# Editing a nanobody against a bacterial CheW-like domain-containing protein

The target sequence, possibly one domain of the full protein: MEIIKKQEKSLGELLLKAGFINNEQLRAALAEQAGEKEPLGKILVRHGYVREEDIINVLKGLLVVVFQAGGEFFGLEVVFAGEILHNKKITPLPAMPPNLLGVVSLREKVVPVFSLNMIVFGEKDKFTDETKVIVIEKKGKTAGVLADKVLSVKNFSSKDLFETSKNSSYEAKPYVAGVIKDAHGIITLLNPDVLLEGGR

The starting nanobody (VHH): QVQLVESGGGLVQVGGSLRLSCVVSGSSFFLYRTGWYRQAPGKRREMVADIIFDNNTYYAGSVKGRFTISRDNAKKTSYLQMNNVKPEDTGVYYCRLNRGDDYWGQGTQVTVSS

The predicted pose of the binder on its target:
């Protein structure tokens, strides 16, 4: 089934990024799958790498890195989260737009870092010991976003997720992919493409 | 670099309790699956307990009901509470972090004596 094939490819990357499996386990499971037409999830459960319940919950929901900027909650889908940098010096550049804080050096790459506070609120960042750079990775592109604090990784139910493409009652902002209603408030889900395409 | 430092190992009497800690530096701790593995002399390293996110836990059958894994994301620390220990729990306990790549601590010795 085409849908099953899509889920299997996405499932492997999701499980890897969520820490359920490592690269060796994924490679071995995919190699075993090539010799047999067993679904990837079943192979992983049979080897004891994940529980079937965990796969079902991951597929029914959305795994999100939850963080704060300007006293408000934001989210990034875990599949787009590369790493989180602490105490990394951001090197400013001349004549930068206000949303661009500068660059960081990351494993021989130069990664632009954008201010979520400036993008969303038009306010300058206040750097503290809790300040983090969240590295965003998608299709070979890399950028960073500065967050006041990073909180957790949570799996949200689809019933708590409101996508902006399906709900025109929200004022559409380029950086918003959706809204998650949580028990403690609203989480704004970031659209990673905006930051990776220049950080409007 | 990611560094893992285990502590809390030592000598414990059968039926006693011990709490292991693993402090993590230089990483995005809460993005990782964290766990505890052990290796007895002459045996292969085996999983004892794993935790993914705050409440998704896995336990080896031999420790279920006796051991509890937990994590504190603010302190970047993983804990293994070992209760009602048995002689077969003796070994070197290793902290593990996983998110595509594996990271291991140097281990802490637990010795259960009668």
């Amino acid at each position: 089934m085409e849908i099953i094939k899509k889920q299997e490819k996405s499932l492997g990357e999701l499980l890897l990024k969520a820490g359920f499996i490592n690269n060796e386990q994924l490679r071995a499971a995919l190699a075993e799958q090539a010799g047999e037409k067993e679904p990837l999830g079943k192979i992983l459960v049979r080897h004891g790498y994940v529980r079937e319940e965990d796969i079902i919950n991951v597929l029914k929901g959305l795994l999100v890195v939850v963080f704060q900027a300007g006293g408000e909650f934001f989210g990034l889908e875990v599949v787009f989260a590369g790493e989180i940098l602490h105490n990394k010096k951001i090197t400013p550049l001349p004549a930068m737009p206000p949303n661009l804080l500068g660059v960081v050096s990351l494993r021989e790459k130069v990664v632009p870092v954008f201010s979520l506070n400036m993008i969303v609120f038009g306010e300058k960042d206040k750097f503290t010991d809790e300040t983090k750079v969240i590295v965003i990775e998608k299709k070979g592109k890399t950028a960073g976003v500065l967050a006041d604090k990073v909180l957790s990784v949570k799996n949200f139910s689809s019933k708590d997720l409101f996508e902006t493409s399906k709900n025109s009652s929200y004022e559409a902002k380029p950086y918003v992919a959706g809204v998650i209603k949580d028990a403690h408030g609203i989480i704004t889900l970031l659209n990673p493409d905006v930051l990776l395409e220049g950080g409007r | 670099q990611v560094q893992l430092v285990e502590s809390g190992g030592g000598l414990v009497q059968v039926g006693g309790s011990l709490r292991l800690s693993c402090v993590v530096s230089g990483s995005s701790f809460f993005l990782y699956r964290t766990g505890w593995y052990r290796q007895a002399p002459g045996k292969r390293r085996e999983m004892v307990a794993d935790i993914i996110f705050d409440n998704n836990t896995y336990y080896a059958g031999s420790v279920k009901g006796r051991f509890t894994i937990s994590r504190d994301n603010a302190k970047k620390t993983s804990y293994l509470q070992m209760n009602n220990v048995k002689p077969e729990d003796t070994g070197v306990y290793y902290c593990r972090l996983n998110r595509g790549d594996d990271y291991w601590g140097q281990g802490t010795q637990v010795t259960v004596s009668s």

The site combined several parts of the target. A helix and loop running from Leu16 to Asn23 offered backbone groups, asparagine side chains and the ring of Phe20. Strands supplied nonpolar residues such as Leu63, Ile84 and Val153, while Arg51 and Asp54 formed a charged patch.

Residues are numbered sequentially along each chain, without an antibody numbering scheme. Nothing here was measured experimentally: all structures and binding effects are computational predictions.

## Phe53 to Leu

Changing the binder's Phe53 to Leu, in the CDR2 loop, helped predicted binding. The phenylalanine had rested against target Phe20, Leu63 and Val153, whereas leucine only grazed Ala18, Leu63 and Val153. Binder Arg99 also lost its hydrogen bond to the backbone of target Val78.

These thinner contacts did not explain the gain, though the aromatic ring may have been too bulky here. The variant became the current lead.

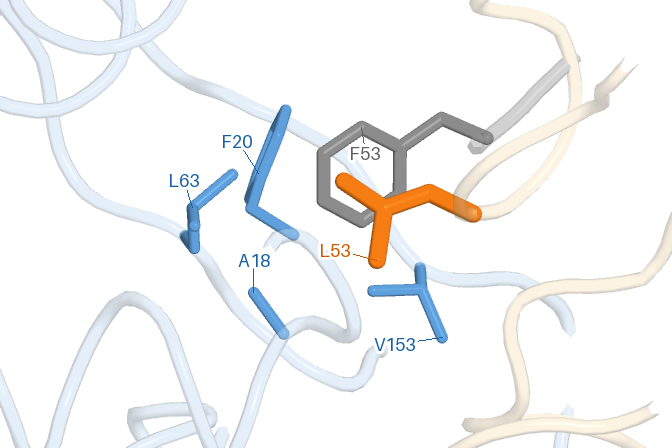
Phe53 to Leu, with the old side chain in gray, the new one in orange, and target Ala18, Phe20, Leu63 and Val153 in blue. Dashes in these pictures mark polar contacts in a single prediction; the text counts only contacts that most of the models share.

## Asp101 to Asn

The variant with binder Asp101 to Asn, in CDR3, showed a large loss in predicted affinity. Aspartate had hydrogen-bonded to target Asn23, and with asparagine the nanobody could not be placed reliably. The two side chains are similar in shape, so the charged carboxylate, a stronger hydrogen bond acceptor, probably mattered. Asp101 stayed.

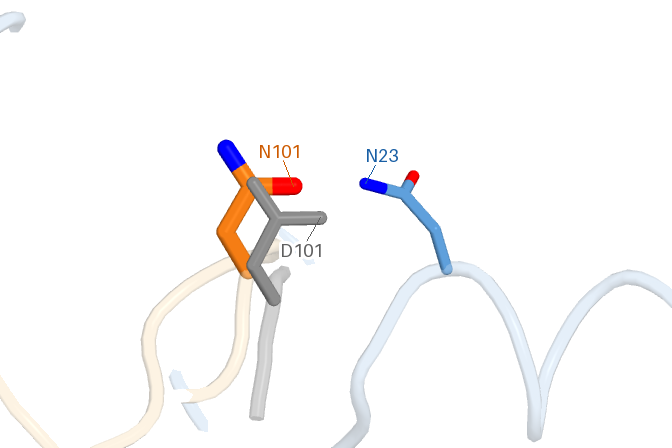
Asp101 to Asn, beside target Asn23.

## Ser28 to Gly

According to the model, Ser28 to Gly in the binder's CDR1 likely weakened binding a great deal. Serine had sat against target Ile84, and no dependable binding pose emerged without it. Glycine removes the side chain and frees the backbone, so it may have both cost a contact and loosened the loop. The edit was dropped.

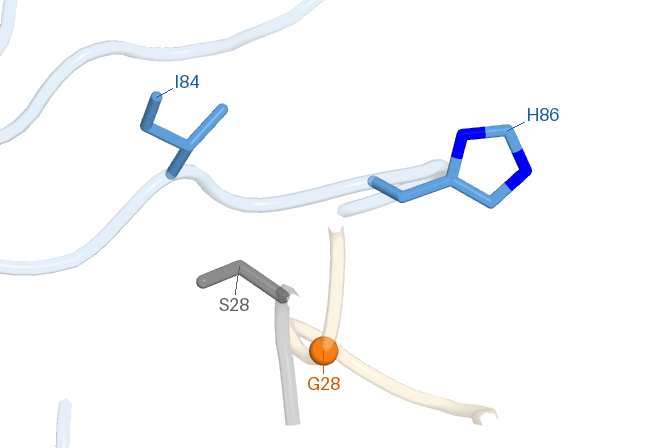
Ser28 to Gly, with target Ile84 and His86.

## Tyr58 to Arg

For Tyr58 to Arg in the binder's CDR2, the computed verdict was improved binding. Tyrosine had touched target Arg51 and Asp54, hydrogen-bonding to the latter. Arginine made a salt bridge with that aspartate and lay against target Phe20, which plausibly outweighed repulsion from nearby target Arg51.

Elsewhere, binder Leu31 gained contact with target Ala81 and Glu83. Binder Arg99 recovered its bond to the target's Val78 backbone, while binder Arg33 lost its bond to that of Phe20. Arg58 joined Leu53 in the current lead.

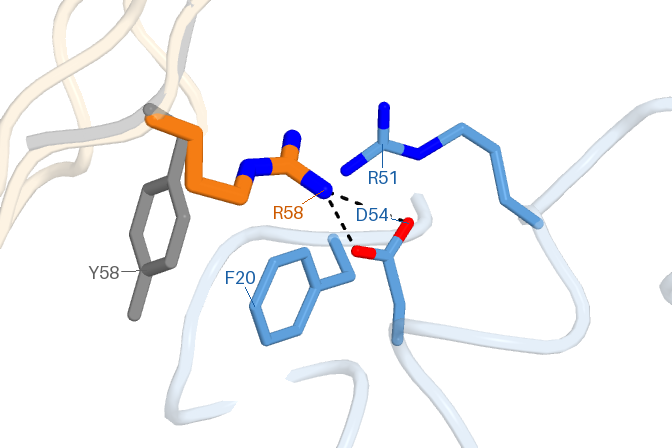
Tyr58 to Arg near target Phe20, Arg51 and Asp54, with the old binder overlaid on the new pose.

## Tyr32 to Phe

The short version for binder Tyr32 to Phe was much worse predicted binding. This CDR1 tyrosine had no persistent contact with the target, yet removing its hydroxyl left the complex without a trustworthy pose. The contacts offered no explanation, although the hydroxyl might have supported the nanobody's own loop structure. Tyr32 was retained.

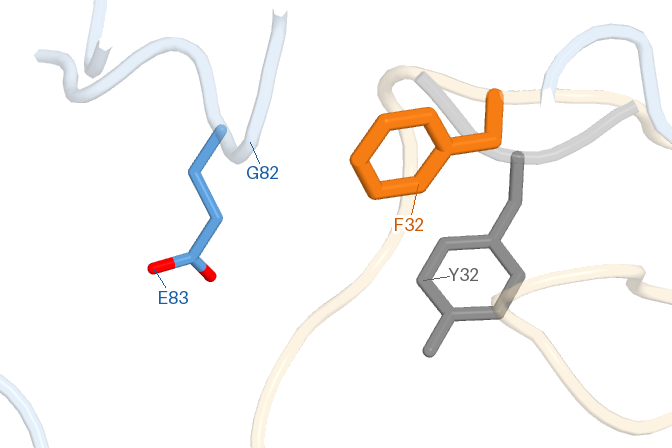
Tyr32 to Phe near target Gly82 and Glu83, with the variant overlaid on the earlier design's pose.

## Arg33 to Leu

Changing binder Arg33 to Leu, also in CDR1, badly hurt modelled binding. Arginine had stretched across target Gly19 and Phe20 and hydrogen-bonded to the Ala18 backbone. The variant found no convincing placement. Leucine is shorter and its side chain cannot donate hydrogen bonds, which suggested that this spot needed reach and polarity. The current lead kept Arg33.

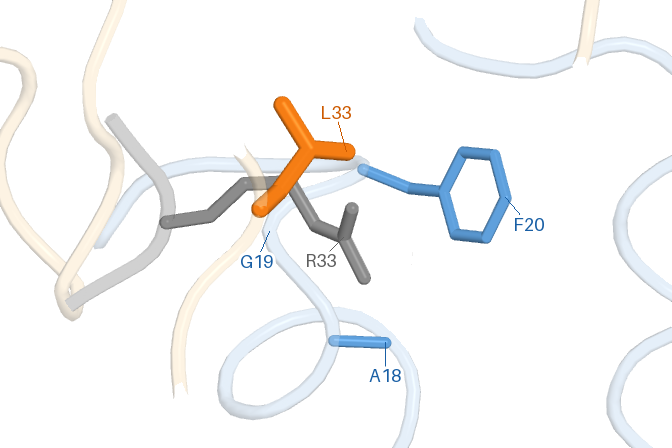
Arg33 to Leu, with target Ala18, Gly19 and Phe20.

## Gly100 to Lys

Gly100 to Lys in the binder's CDR3 brought a steep loss in predicted affinity. The backbone hydrogen bonds that glycine had made to target Asn23 survived. Lysine added contact with target Leu16 and Lys17, but put its positive charge close to that of Lys17.

The pose shifted, and despite new contacts from CDR1, the rest of CDR3 suffered. Binder Arg99 and Asp101 lost hydrogen bonds to target Val78 and Asn23, respectively, and binder Asp102 stopped packing against target Asn22. Crowding and repulsion may both have contributed, and the edit was discarded.

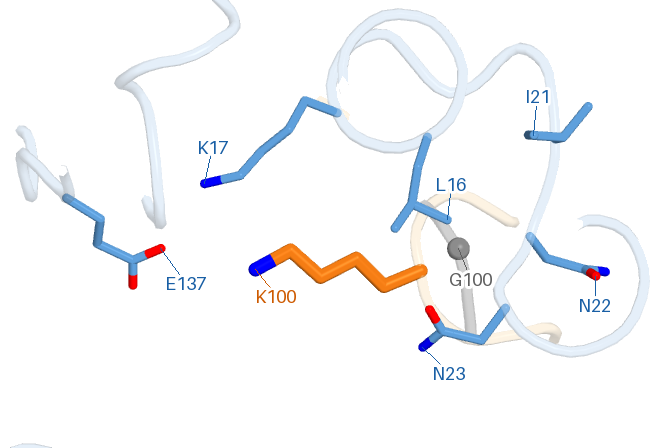
Gly100 to Lys, among target Leu16, Lys17, Ile21, Asn22, Asn23 and Glu137.

## Arg99 to His

The model indicated that binder Arg99 to His likely diminished binding sharply. Despite lying against the like-charged target Lys17, this CDR3 arginine had hydrogen-bonded to the backbones of target Lys17, Val78, Ala81 and Gly82. With histidine, the pose became uncertain. Its short, mostly neutral side chain presumably could not span that network, and Arg99 remained.

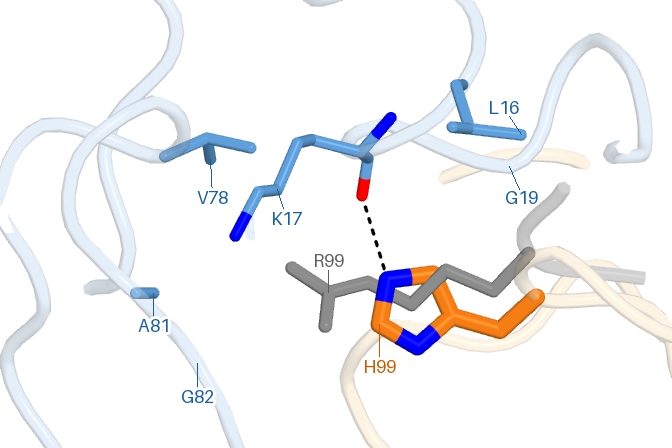
Arg99 to His, with target Leu16, Lys17, Gly19, Val78, Ala81 and Gly82.

## Phe30 to Pro and Asp102 to Leu

With Phe30 to Pro in the binder's CDR1 and Asp102 to Leu in its CDR3, predicted binding worsened greatly. Phe30 had leaned on target Ile84 and Lys132, while Asp102 had touched and hydrogen-bonded to target Asn22. The variant had no reliable pose.

Proline may have distorted CDR1, and leucine's side chain could not replace the hydrogen bond, but their effects could not be separated. Neither edit was kept.

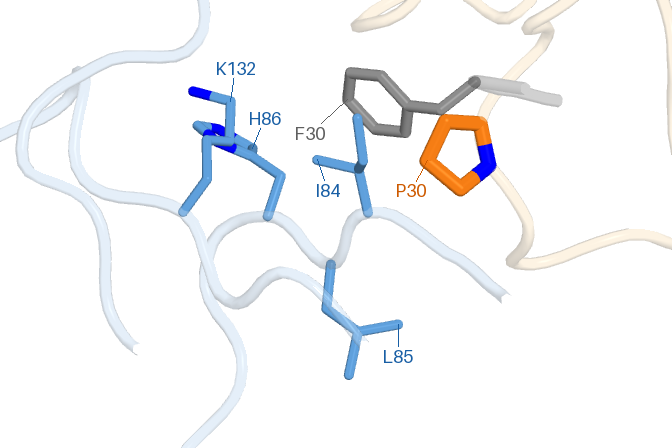
Phe30 to Pro near target Ile84, Leu85, His86 and Lys132, with the variant overlaid on the earlier design's pose.

## Leu53 to Pro

For binder Leu53 to Pro, the prediction came down to better binding. In the current lead, leucine had contacted target Ser152 and Val153. Proline settled against target Leu63, Val153, Lys154 and Asn155, and binder Phe30 gained contact with target Val150, Ser152 and Val153.

A compact ring that restrains the backbone may have let CDR2 sit more snugly along this strand. Pro53 was carried forward with Arg58.

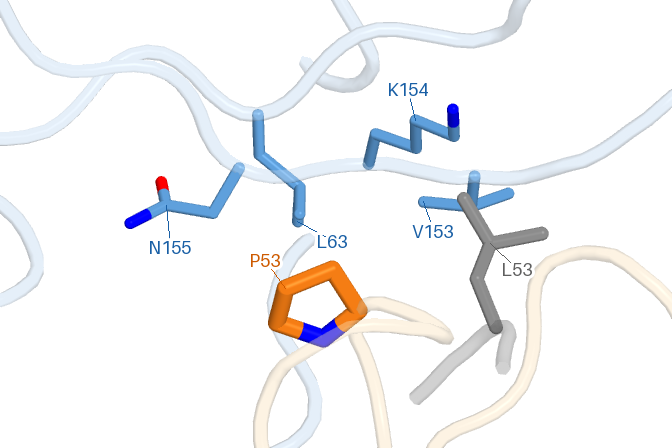
Leu53 to Pro near target Leu63, Val153, Lys154 and Asn155, with the old binder overlaid on the new pose.

## Asp102 to Lys

Changing binder Asp102 to Lys severely hurt predicted binding. Aspartate had nestled against target Asn22 and hydrogen-bonded to it, and the lysine variant could not be positioned with confidence. Lysine reverses the charge and replaces a short acceptor with a long donor, either of which could have unsettled CDR3. Asp102 stayed in place.

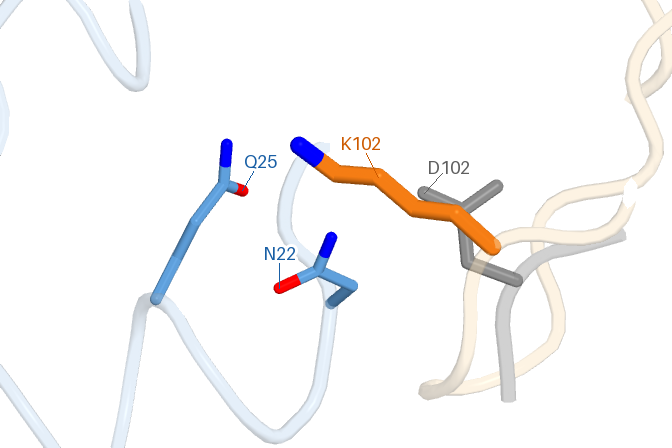
Asp102 to Lys near target Asn22 and Gln25, with the variant overlaid on the earlier design's pose.

## Ile52 to Val and Pro53 to Phe

Pairing Ile52 to Val with Pro53 to Phe in the binder's CDR2 gave a loss in predicted affinity. Position 52 traded target Val153 for Phe20. Position 53 kept target Leu63 and Val153 and gained Ala18, but gave up Lys154 and Asn155.

Binder Gly100 gained a backbone hydrogen bond with target Leu16, while binder Arg33 lost its bond to target Ala18 and binder Arg58 left target Phe20. The result fitted a preference for a compact residue at 53, although valine could have shared the blame. Both edits were dropped.

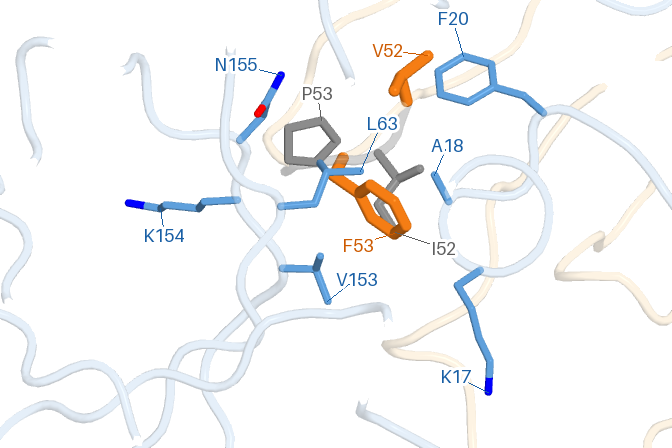
Ile52 to Val and Pro53 to Phe, with target residues including Ala18, Phe20, Leu63 and Val153.

## Gly100 to Asn

By the model's account, binder Gly100 to Asn likely made binding far weaker. Asparagine preserved glycine's backbone bonds to target Asn23 and added contact with target Leu16. Other contacts rearranged: binder Arg33 switched its backbone partner from target Ala18 to Phe20, binder Ile52 moved from target Val153 to Phe20, and binder Arg58 lost touch with that ring.

Since neutral asparagine fared badly, as lysine had, charge alone was an unlikely cause. The loop probably needed glycine's small size or backbone freedom, and Gly100 was kept.

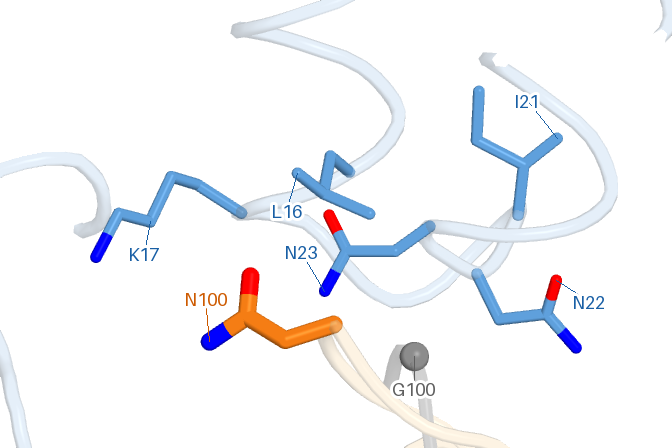
Gly100 to Asn, with target Leu16, Lys17, Ile21, Asn22 and Asn23.

## Phe30 to Leu and Asn55 to Ser

For Phe30 to Leu in the binder's CDR1 together with Asn55 to Ser in its CDR2, the verdict was improved predicted binding. Leucine retained target Ile84, Ser152 and Val153 but let go of Val150 and Leu151. Asn55 had hydrogen-bonded to the backbone of target Asn155, whereas serine made no lasting contact.

Meanwhile, binder Ser28 gained contact with target Glu83 and a hydrogen bond to the Ile84 backbone, and binder Ile52 reached target Ala18. Binder Arg99 lost its bond to the target's Lys17 backbone. The smaller side chains may have let their neighbors seat better, though neither edit could be credited alone. Both entered the current lead.

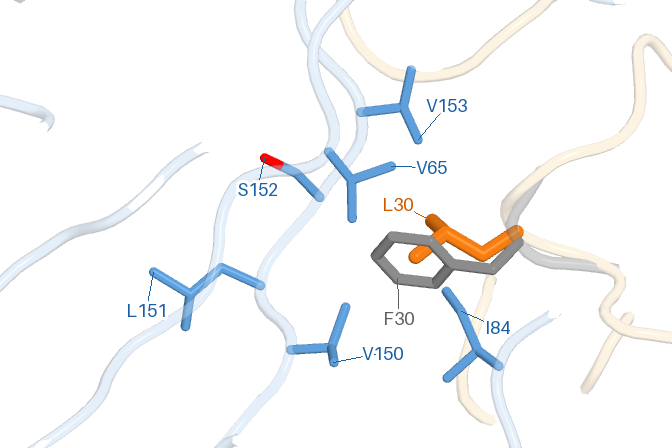
Phe30 to Leu, with target Val65, Ile84, Val150, Leu151, Ser152 and Val153.

## Leu30 to Asn and Arg58 to Asn

The upshot of binder Leu30 to Asn with Arg58 to Asn was much worse expected binding. Leu30 had covered target Ile84, Ser152 and Val153, and Arg58 had touched target Phe20 and formed the salt bridge with target Asp54. No credible pose remained.

Asparagine is a poor match for a largely nonpolar patch and cannot form a salt bridge, so either edit could have been responsible. Neither was adopted.

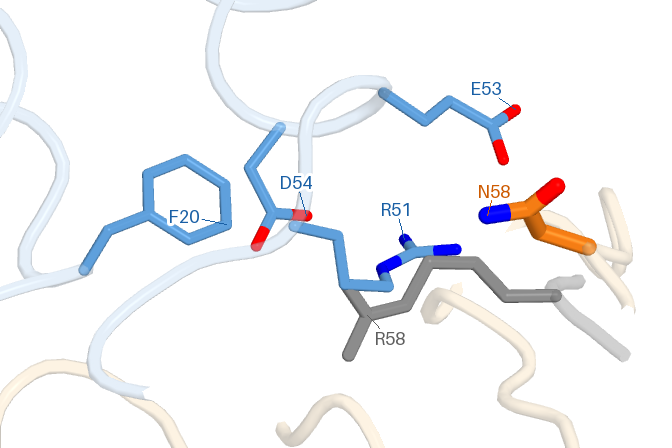
Arg58 to Asn, with target Phe20, Arg51, Glu53 and Asp54.

## The final design

The best design carried Phe30 to Leu, Phe53 to Pro, Asn55 to Ser and Tyr58 to Arg. Its interface was modelled with confidence, and its predicted binding was far better than that of the starting nanobody.

Its sequence: QVQLVESGGGLVQVGGSLRLSCVVSGSSFLLYRTGWYRQAPGKRREMVADIIPDSNTRYAGSVKGRFTISRDNAKKTSYLQMNNVKPEDTGVYYCRLNRGDDYWGQGTQVTVSS

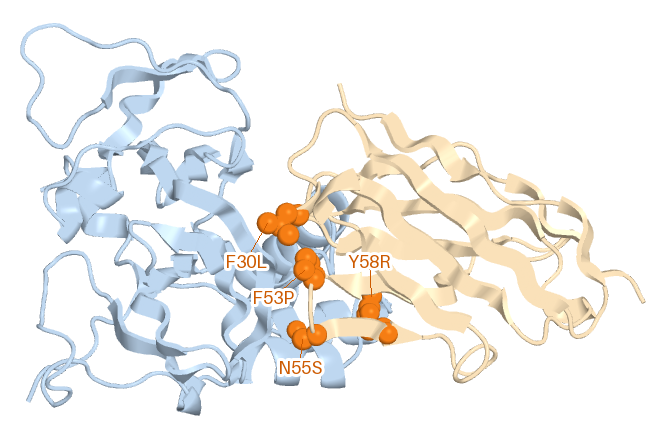
The whole final complex, with the target in pale blue, the binder in pale orange, and side chains that differ from the start as orange spheres.

## What this target wants from a binder

The predictions favored a precise polar fit from the binder's CDR3: Arg99 reaching the target backbone, glycine at 100, and aspartates at 101 and 102 facing target Asn23 and Asn22. In CDR1, they favored keeping Ser28, Tyr32 and the long hydrogen bond donor Arg33.

Against the target's strands, modest nonpolar side chains did best, with proline at binder position 53 and leucine at 30, the latter introduced alongside Ser55. At binder position 58, the preference was for arginine, paired with target Asp54.

The predictions argued against adding a side chain at 100, shortening the arginines at 33 and 99, removing the charge from 101, reversing it at 102, or putting phenylalanine at 53. Extra contact at one residue was a poor guide unless the rest of the interface held together.